User: The target is a 2'-5' RNA ligase, with this sequence: MSQDLYGSTSAWVHPAYQLITADAEQAKQTGGMCALYPRRDFAEALVVEGGEPVEDMHVTLAYFGEDVSDLPADTVARAVASVADQYTHAIEARVMGHAIFNPDGGPTGKFDPCIVYLIGDSQEIGPLRQQIVEACGSVLPNMHKQHEPFIPHCTAAYAIQKLTYTGPIVFDRISIDWAGQHMDFPLLDDNI

The starting binder is a minibinder: KTYILELDFSKDDDGDPKLDIRLLSGDDGSLDDVNEEFLKKNFGLDISKADEQKVIIIFDVDD

Reply: All the structures and outcomes here come from computational assessment of the interface, and none from experiment.

User: The first mutant changes the binder's aspartate 28 to glycine. What does that do?

Reply: Asp28 sits in a loop and has no lasting contact with the target. The mutant comes out about level with the starting design in the prediction. Gly28 makes no steady contact either, so the interface probably has little use for this side chain. The starting design remains the baseline.

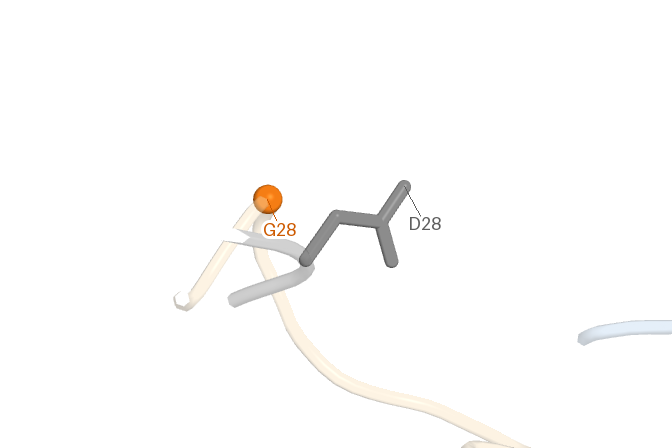
Aspartate 28 to glycine, with no target residue near enough to draw; close-ups show old side chains in gray, new ones in orange and target residues in blue. These views use one predicted model apiece and draw its polar contacts as dashes; the discussion ignores those that don't recur across predictions.

User: What about phenylalanine 43 to leucine together with leucine 45 to phenylalanine?

Reply: Phe43, in the binder's helix, rests against the target's Met96 and Leu118, while Leu45, in the following loop, touches the target's Ile151. With both edits, the modelled interface deteriorates. Phe45 still reaches Ile151, but Leu43 has no steady partner. The shorter leucine may fail to reach the hydrophobic patch that the ring covers, though the two edits cannot be judged separately. Neither is kept.

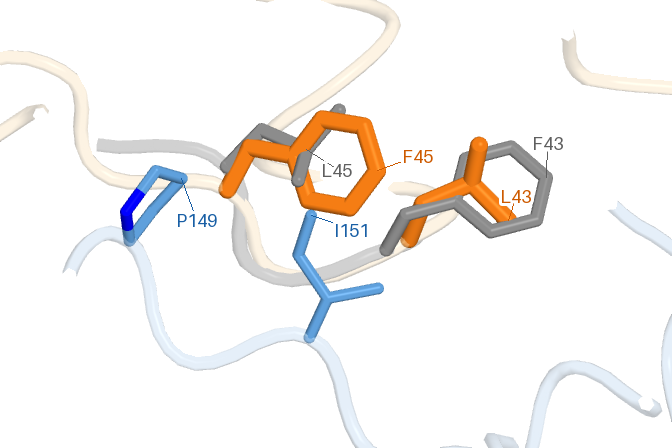
Phenylalanine 43 to leucine and leucine 45 to phenylalanine near the target's Pro149 and Ile151, with the old binder laid onto the new pose.

User: How does the binder respond to glutamate 52 to glutamine plus aspartate 60 to leucine?

Reply: Both lie in its third strand. Glu52 only grazes the target's Pro107, and Asp60 has no regular contact. This mutant comes out far behind in the prediction, with no reliable placement on the target. The pair removes two negative charges from the strand that carries much of the interface, but the old contacts do not explain so large a loss, and either edit could be responsible. The baseline is unchanged.

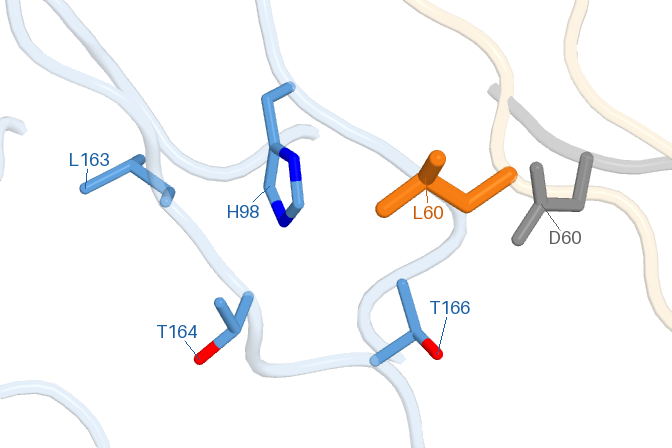
Aspartate 60 to leucine near the target's His98, Leu163, Thr164 and Thr166, with the mutant laid onto the earlier pose.

User: And isoleucine 57 to histidine?

Reply: Ile57 lies against the target's Leu118. Its neighbours in the third strand, Ile56 and Ile58, form backbone hydrogen bonds with the target's Ile100 and His98, pairing a strand from each protein. The modelled interface deteriorates sharply, and the binder's position becomes uncertain. A polar ring is probably a poor substitute for a hydrocarbon side chain here, since burying its nitrogens without hydrogen-bond partners is costly. The edit is dropped.

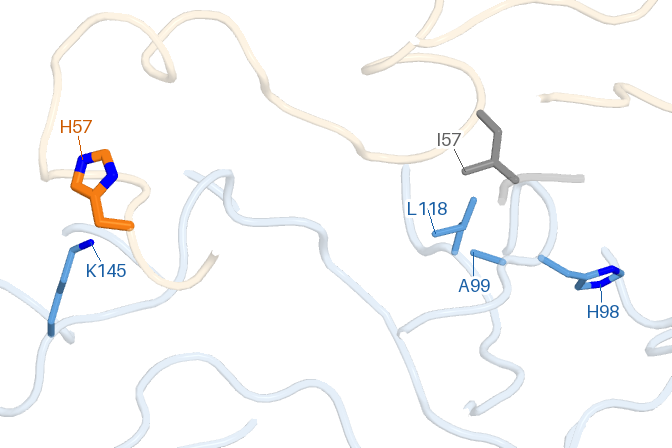
Isoleucine 57 to histidine near the target's His98, Ala99, Leu118 and Lys145, with the mutant laid onto the earlier pose.

User: What happens with glycine 44 to aspartate?

Reply: Gly44, in the loop after the binder's helix, brushes the target's Pro149 and Phe150. The prediction shows essentially no change. Asp44 skims the target's Gly126 and Phe150, so the position seems to lie at the rim of the interface, where a charge can stay in water without contributing much. The baseline keeps its glycine.

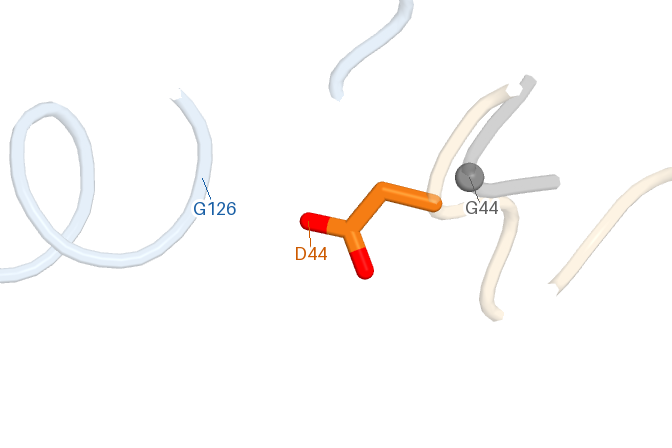
Glycine 44 to aspartate beside the target's Gly126.

User: Does aspartate 16 to asparagine make a difference?

Reply: Asp16 belongs to the binder's second strand and does not engage the target consistently. Mutant and baseline come out roughly even in the prediction. Asn16 also stays clear, and removing a charge while keeping a similar shape probably matters little here. The edit is not carried forward.

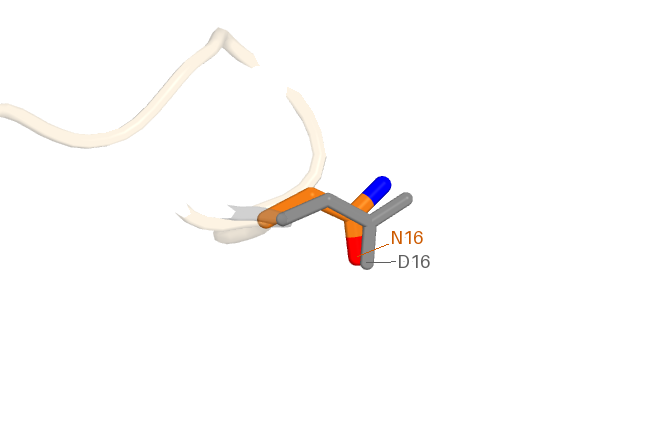
Aspartate 16 to asparagine, with no target residue close enough to show.

User: Suppose leucine 45 to isoleucine is combined with isoleucine 57 to leucine.

Reply: In the baseline, Leu45 touches the target's Ile151 and Ile57 touches its Leu118. The modelled interface improves. Ile45 now meets the target's Pro149 as well as Ile151, and Leu57 retains the contact with Leu118. Nearby, the binder's Gln53 gives up a hydrogen bond to the backbone of the target's Glu148 and settles against its His147.

Both edits preserve size and hydrophobicity while moving a branch point, which may give a closer fit. Neither can be credited alone, and the double mutant becomes the baseline.

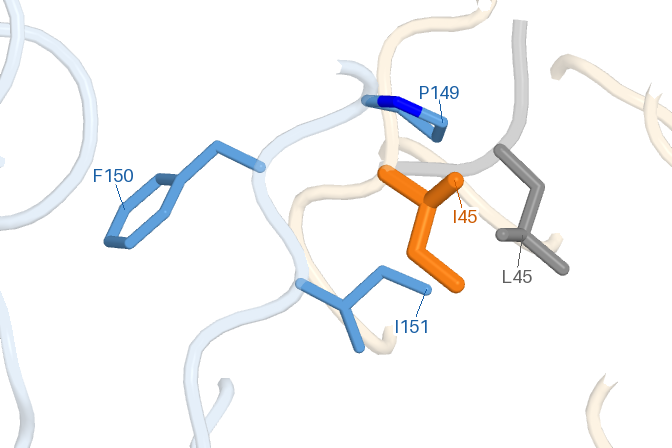
Leucine 45 to isoleucine beside the target's Pro149, Phe150 and Ile151.

User: On that baseline, what does phenylalanine 59 to leucine do?

Reply: Phe59, in the third strand, makes only glancing contact with the target's Met96 and Gly97. The mutant comes out behind in the prediction. Leu59 lightly touches Met96 and the target's Leu118. Further off, the binder's Asp51 and Gln53 both lose contact with the target's His147, while Gln53 regains its hydrogen bond to the Glu148 backbone. The larger ring may help position the strand despite touching the target so little. Phe59 stays.

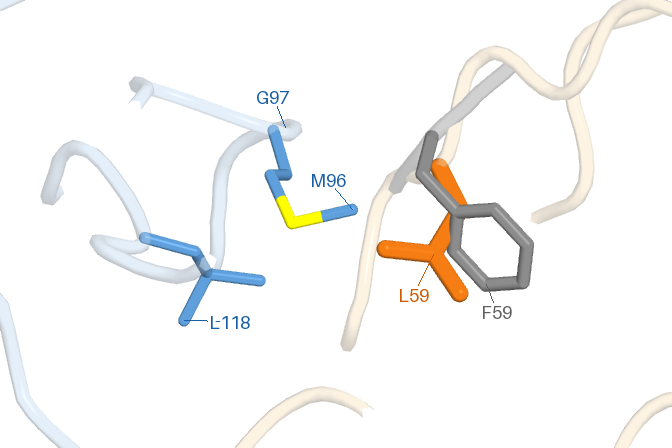
Phenylalanine 59 to leucine near the target's Met96, Gly97 and Leu118.

User: How about isoleucine 47 to threonine?

Reply: Ile47 is in the loop between the binder's helix and third strand, with no persistent target contact. Here the mutant comes out ahead in the prediction. Thr47 has no such contact either, so the contacts leave the gain unexplained. A smaller, more polar side chain might suit this loop, which presents Ile45 and Asp51 to the target. Thr47 joins the baseline.

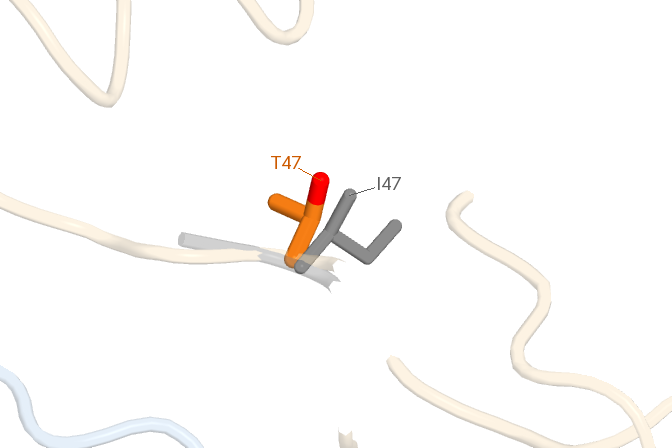
Isoleucine 47 to threonine, with no target residue within drawing range.

User: What is the effect of valine 55 to isoleucine?

Reply: Val55, in the third strand, sits against the target's Phe101. The modelled interface deteriorates with this edit. Ile55 still touches Phe101, and the binder's Asp51 and Gln53 pick up contacts with the target's Glu148, but its Leu57 loses touch with the target's Leu118. The extra carbon may crowd an already filled space and nudge the strand away further along. Valine is retained.

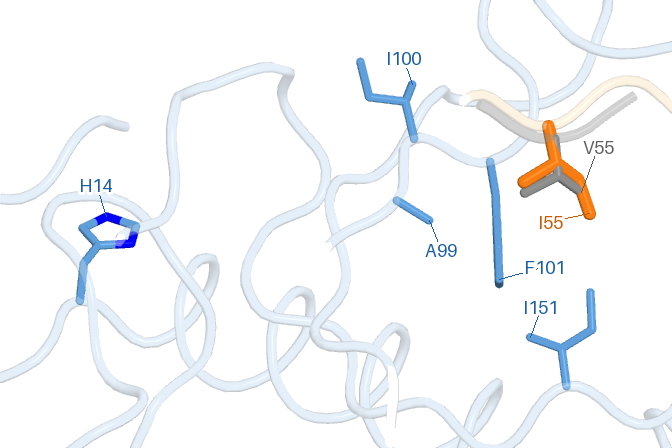
Valine 55 to isoleucine among the target's His14, Ala99, Ile100, Phe101 and Ile151.

User: And glycine 26 to threonine?

Reply: Gly26 lies in the binder's second strand, without any steady contact with the target. The modelled interface improves, although Thr26 makes no steady contact either. Threonine generally favors strands much more than flexible glycine does, so it may stabilize the binder's own fold, but the contacts offer no direct explanation. This mutant is the new baseline.

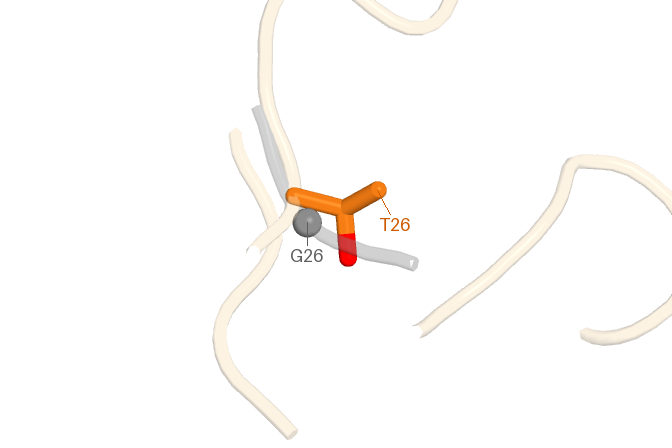
Glycine 26 to threonine, with no target residue near enough to appear.

User: What does phenylalanine 9 to tyrosine do?

Reply: Phe9, in the binder's first strand, rests on the target's Pro149. The mutant falls far behind in the prediction. Tyr9 still touches Pro149, but the binder's Ile45 no longer does. Tyrosine adds only a hydroxyl, which may be hard to accommodate where these hydrophobic side chains gather around the proline. That reading is tentative, as the contacts change little for so large an effect. The baseline keeps Phe9.

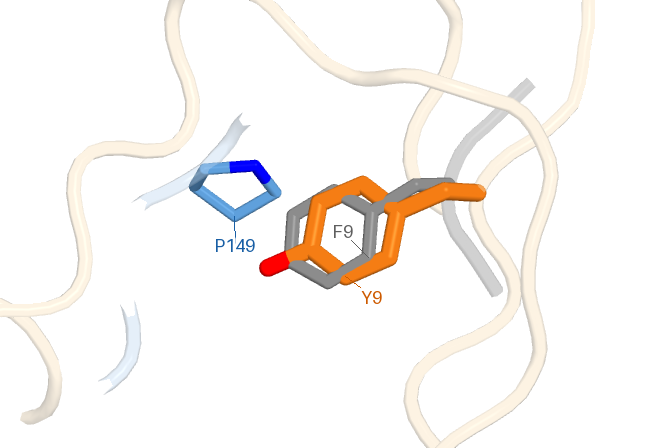
Phenylalanine 9 to tyrosine beside the target's Pro149.

User: What if the edit is aspartate 51 to glutamine?

Reply: Asp51, in the loop just before the third strand, forms a salt bridge with the target's Lys145 and leans on its His147. It also hydrogen bonds to the backbone of the target's Glu148 through both its backbone and its side chain. In the prediction, this mutant comes out behind.

Gln51 keeps the backbone-to-backbone bond, lies against Glu148 and hydrogen bonds to the backbone of the target's Gln146. The salt bridge, the His147 contact and the second bond to Glu148 are gone. A longer, neutral side chain probably cannot replace a short carboxylate that serves both the lysine and the backbone. Asp51 remains.

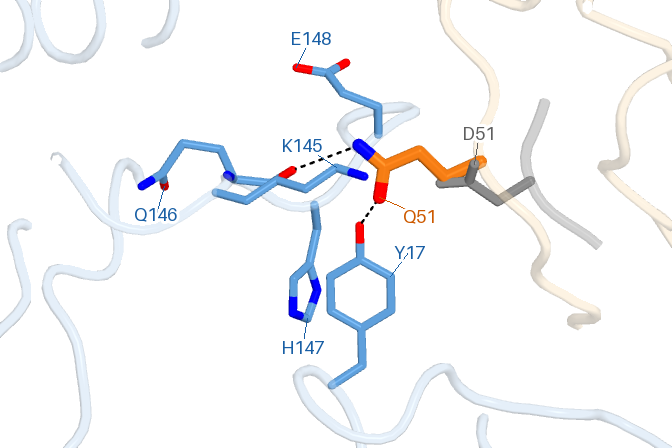
Aspartate 51 to glutamine near the target's Tyr17, Lys145, Gln146, His147 and Glu148.

User: How does phenylalanine 9 to isoleucine fare alongside aspartate 51 to phenylalanine?

Reply: Phe9 contacts the target's Pro149, and Asp51 engages its Lys145, His147 and Glu148. The modelled interface deteriorates greatly. Ile9 has no steady target contact, and Phe51 merely grazes Glu148. Isoleucine may be too short to reach the proline, while phenylalanine supplies neither a charge nor a side-chain hydrogen bond. The loss cannot be divided between the edits, and both are discarded.

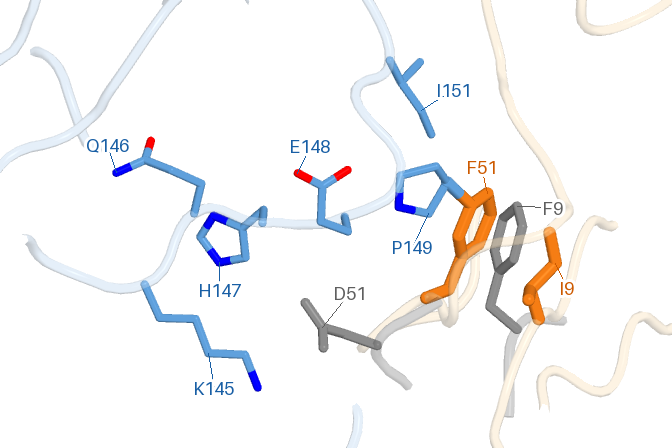
Aspartate 51 to phenylalanine and phenylalanine 9 to isoleucine near the target's Lys145, Gln146, His147, Glu148, Pro149 and Ile151.

User: What about leucine 57 to asparagine?

Reply: Leu57 lies against the target's Leu118. The mutant comes out a long way behind in the prediction, and the binder shifts on the target. Asn57 has no steady contact. The binder's Tyr3 and Leu5 now form backbone hydrogen bonds with the target's His98, and its Thr2 touches the target's Thr166. Meanwhile, the binder's Phe9 leaves Pro149, its Lys49 leaves Glu148, and its Asp51 loses the salt bridge to Lys145.

Together with the histidine mutant, this suggests that a hydrophobic side chain at position 57 helps hold the third strand in place. Leu57 stays.

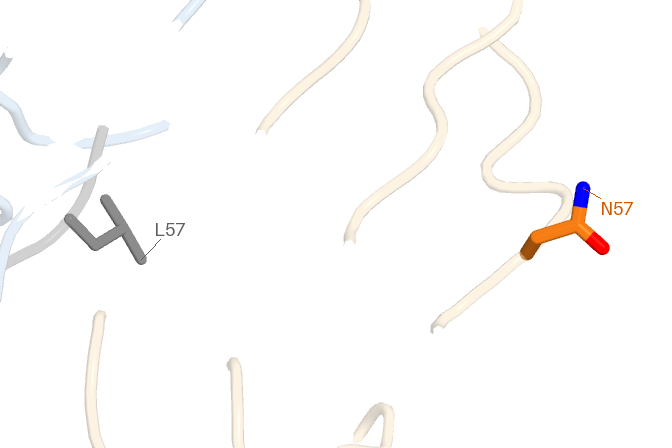
Leucine 57 to asparagine, with the old binder laid onto the new pose and no target residue close enough to draw.

User: Which design is best overall?

Reply: It is the baseline carrying leucine 45 to isoleucine, isoleucine 57 to leucine, isoleucine 47 to threonine and glycine 26 to threonine. It comes out far ahead of the start in the prediction, and its interface is modelled with confidence.

Its sequence is: KTYILELDFSKDDDGDPKLDIRLLSTDDGSLDDVNEEFLKKNFGIDTSKADEQKVILIFDVDD

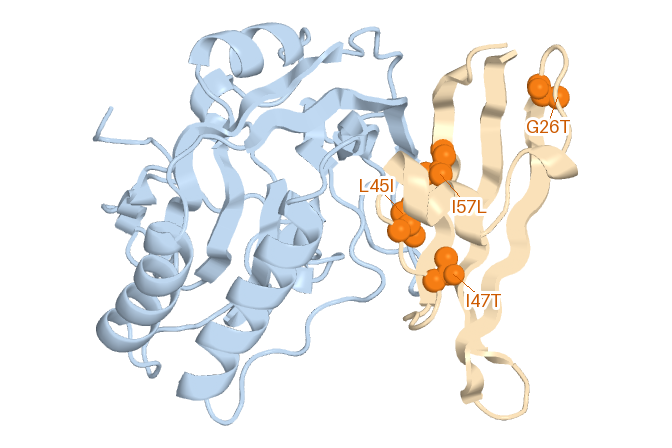
The whole final complex, with the target in pale blue, the binder in pale orange and the side chains that differ from the start as orange spheres.

User: So what does this target want from a binder?

Reply: The predictions favor a strand that pairs with the target's own, with the binder's Ile56 and Ile58 bonding to the backbones of Ile100 and His98. Around it they favor closely fitted hydrophobic side chains: valine at binder position 55 against the target's Phe101, leucine or isoleucine at 57 against Leu118, and phenylalanine at 43 over Met96 and Leu118, with another phenylalanine at 59. The binder's Phe9 and Ile45 cover the target's Pro149, and Ile45 also reaches Ile151.

On the polar side, they favor aspartate at binder position 51, facing the target's Lys145 and the Glu148 backbone. The binder's Lys54 also forms a salt bridge with the target's Asp104, though no mutant tests it. Threonines at binder positions 26 and 47 appear to help indirectly.

The predictions argue against polar residues at binder position 57, a hydroxyl on the ring at 9, extra bulk at 55, a smaller side chain at 59, losing the carboxylate at 51, and replacing Glu52 and Asp60 together with glutamine and leucine.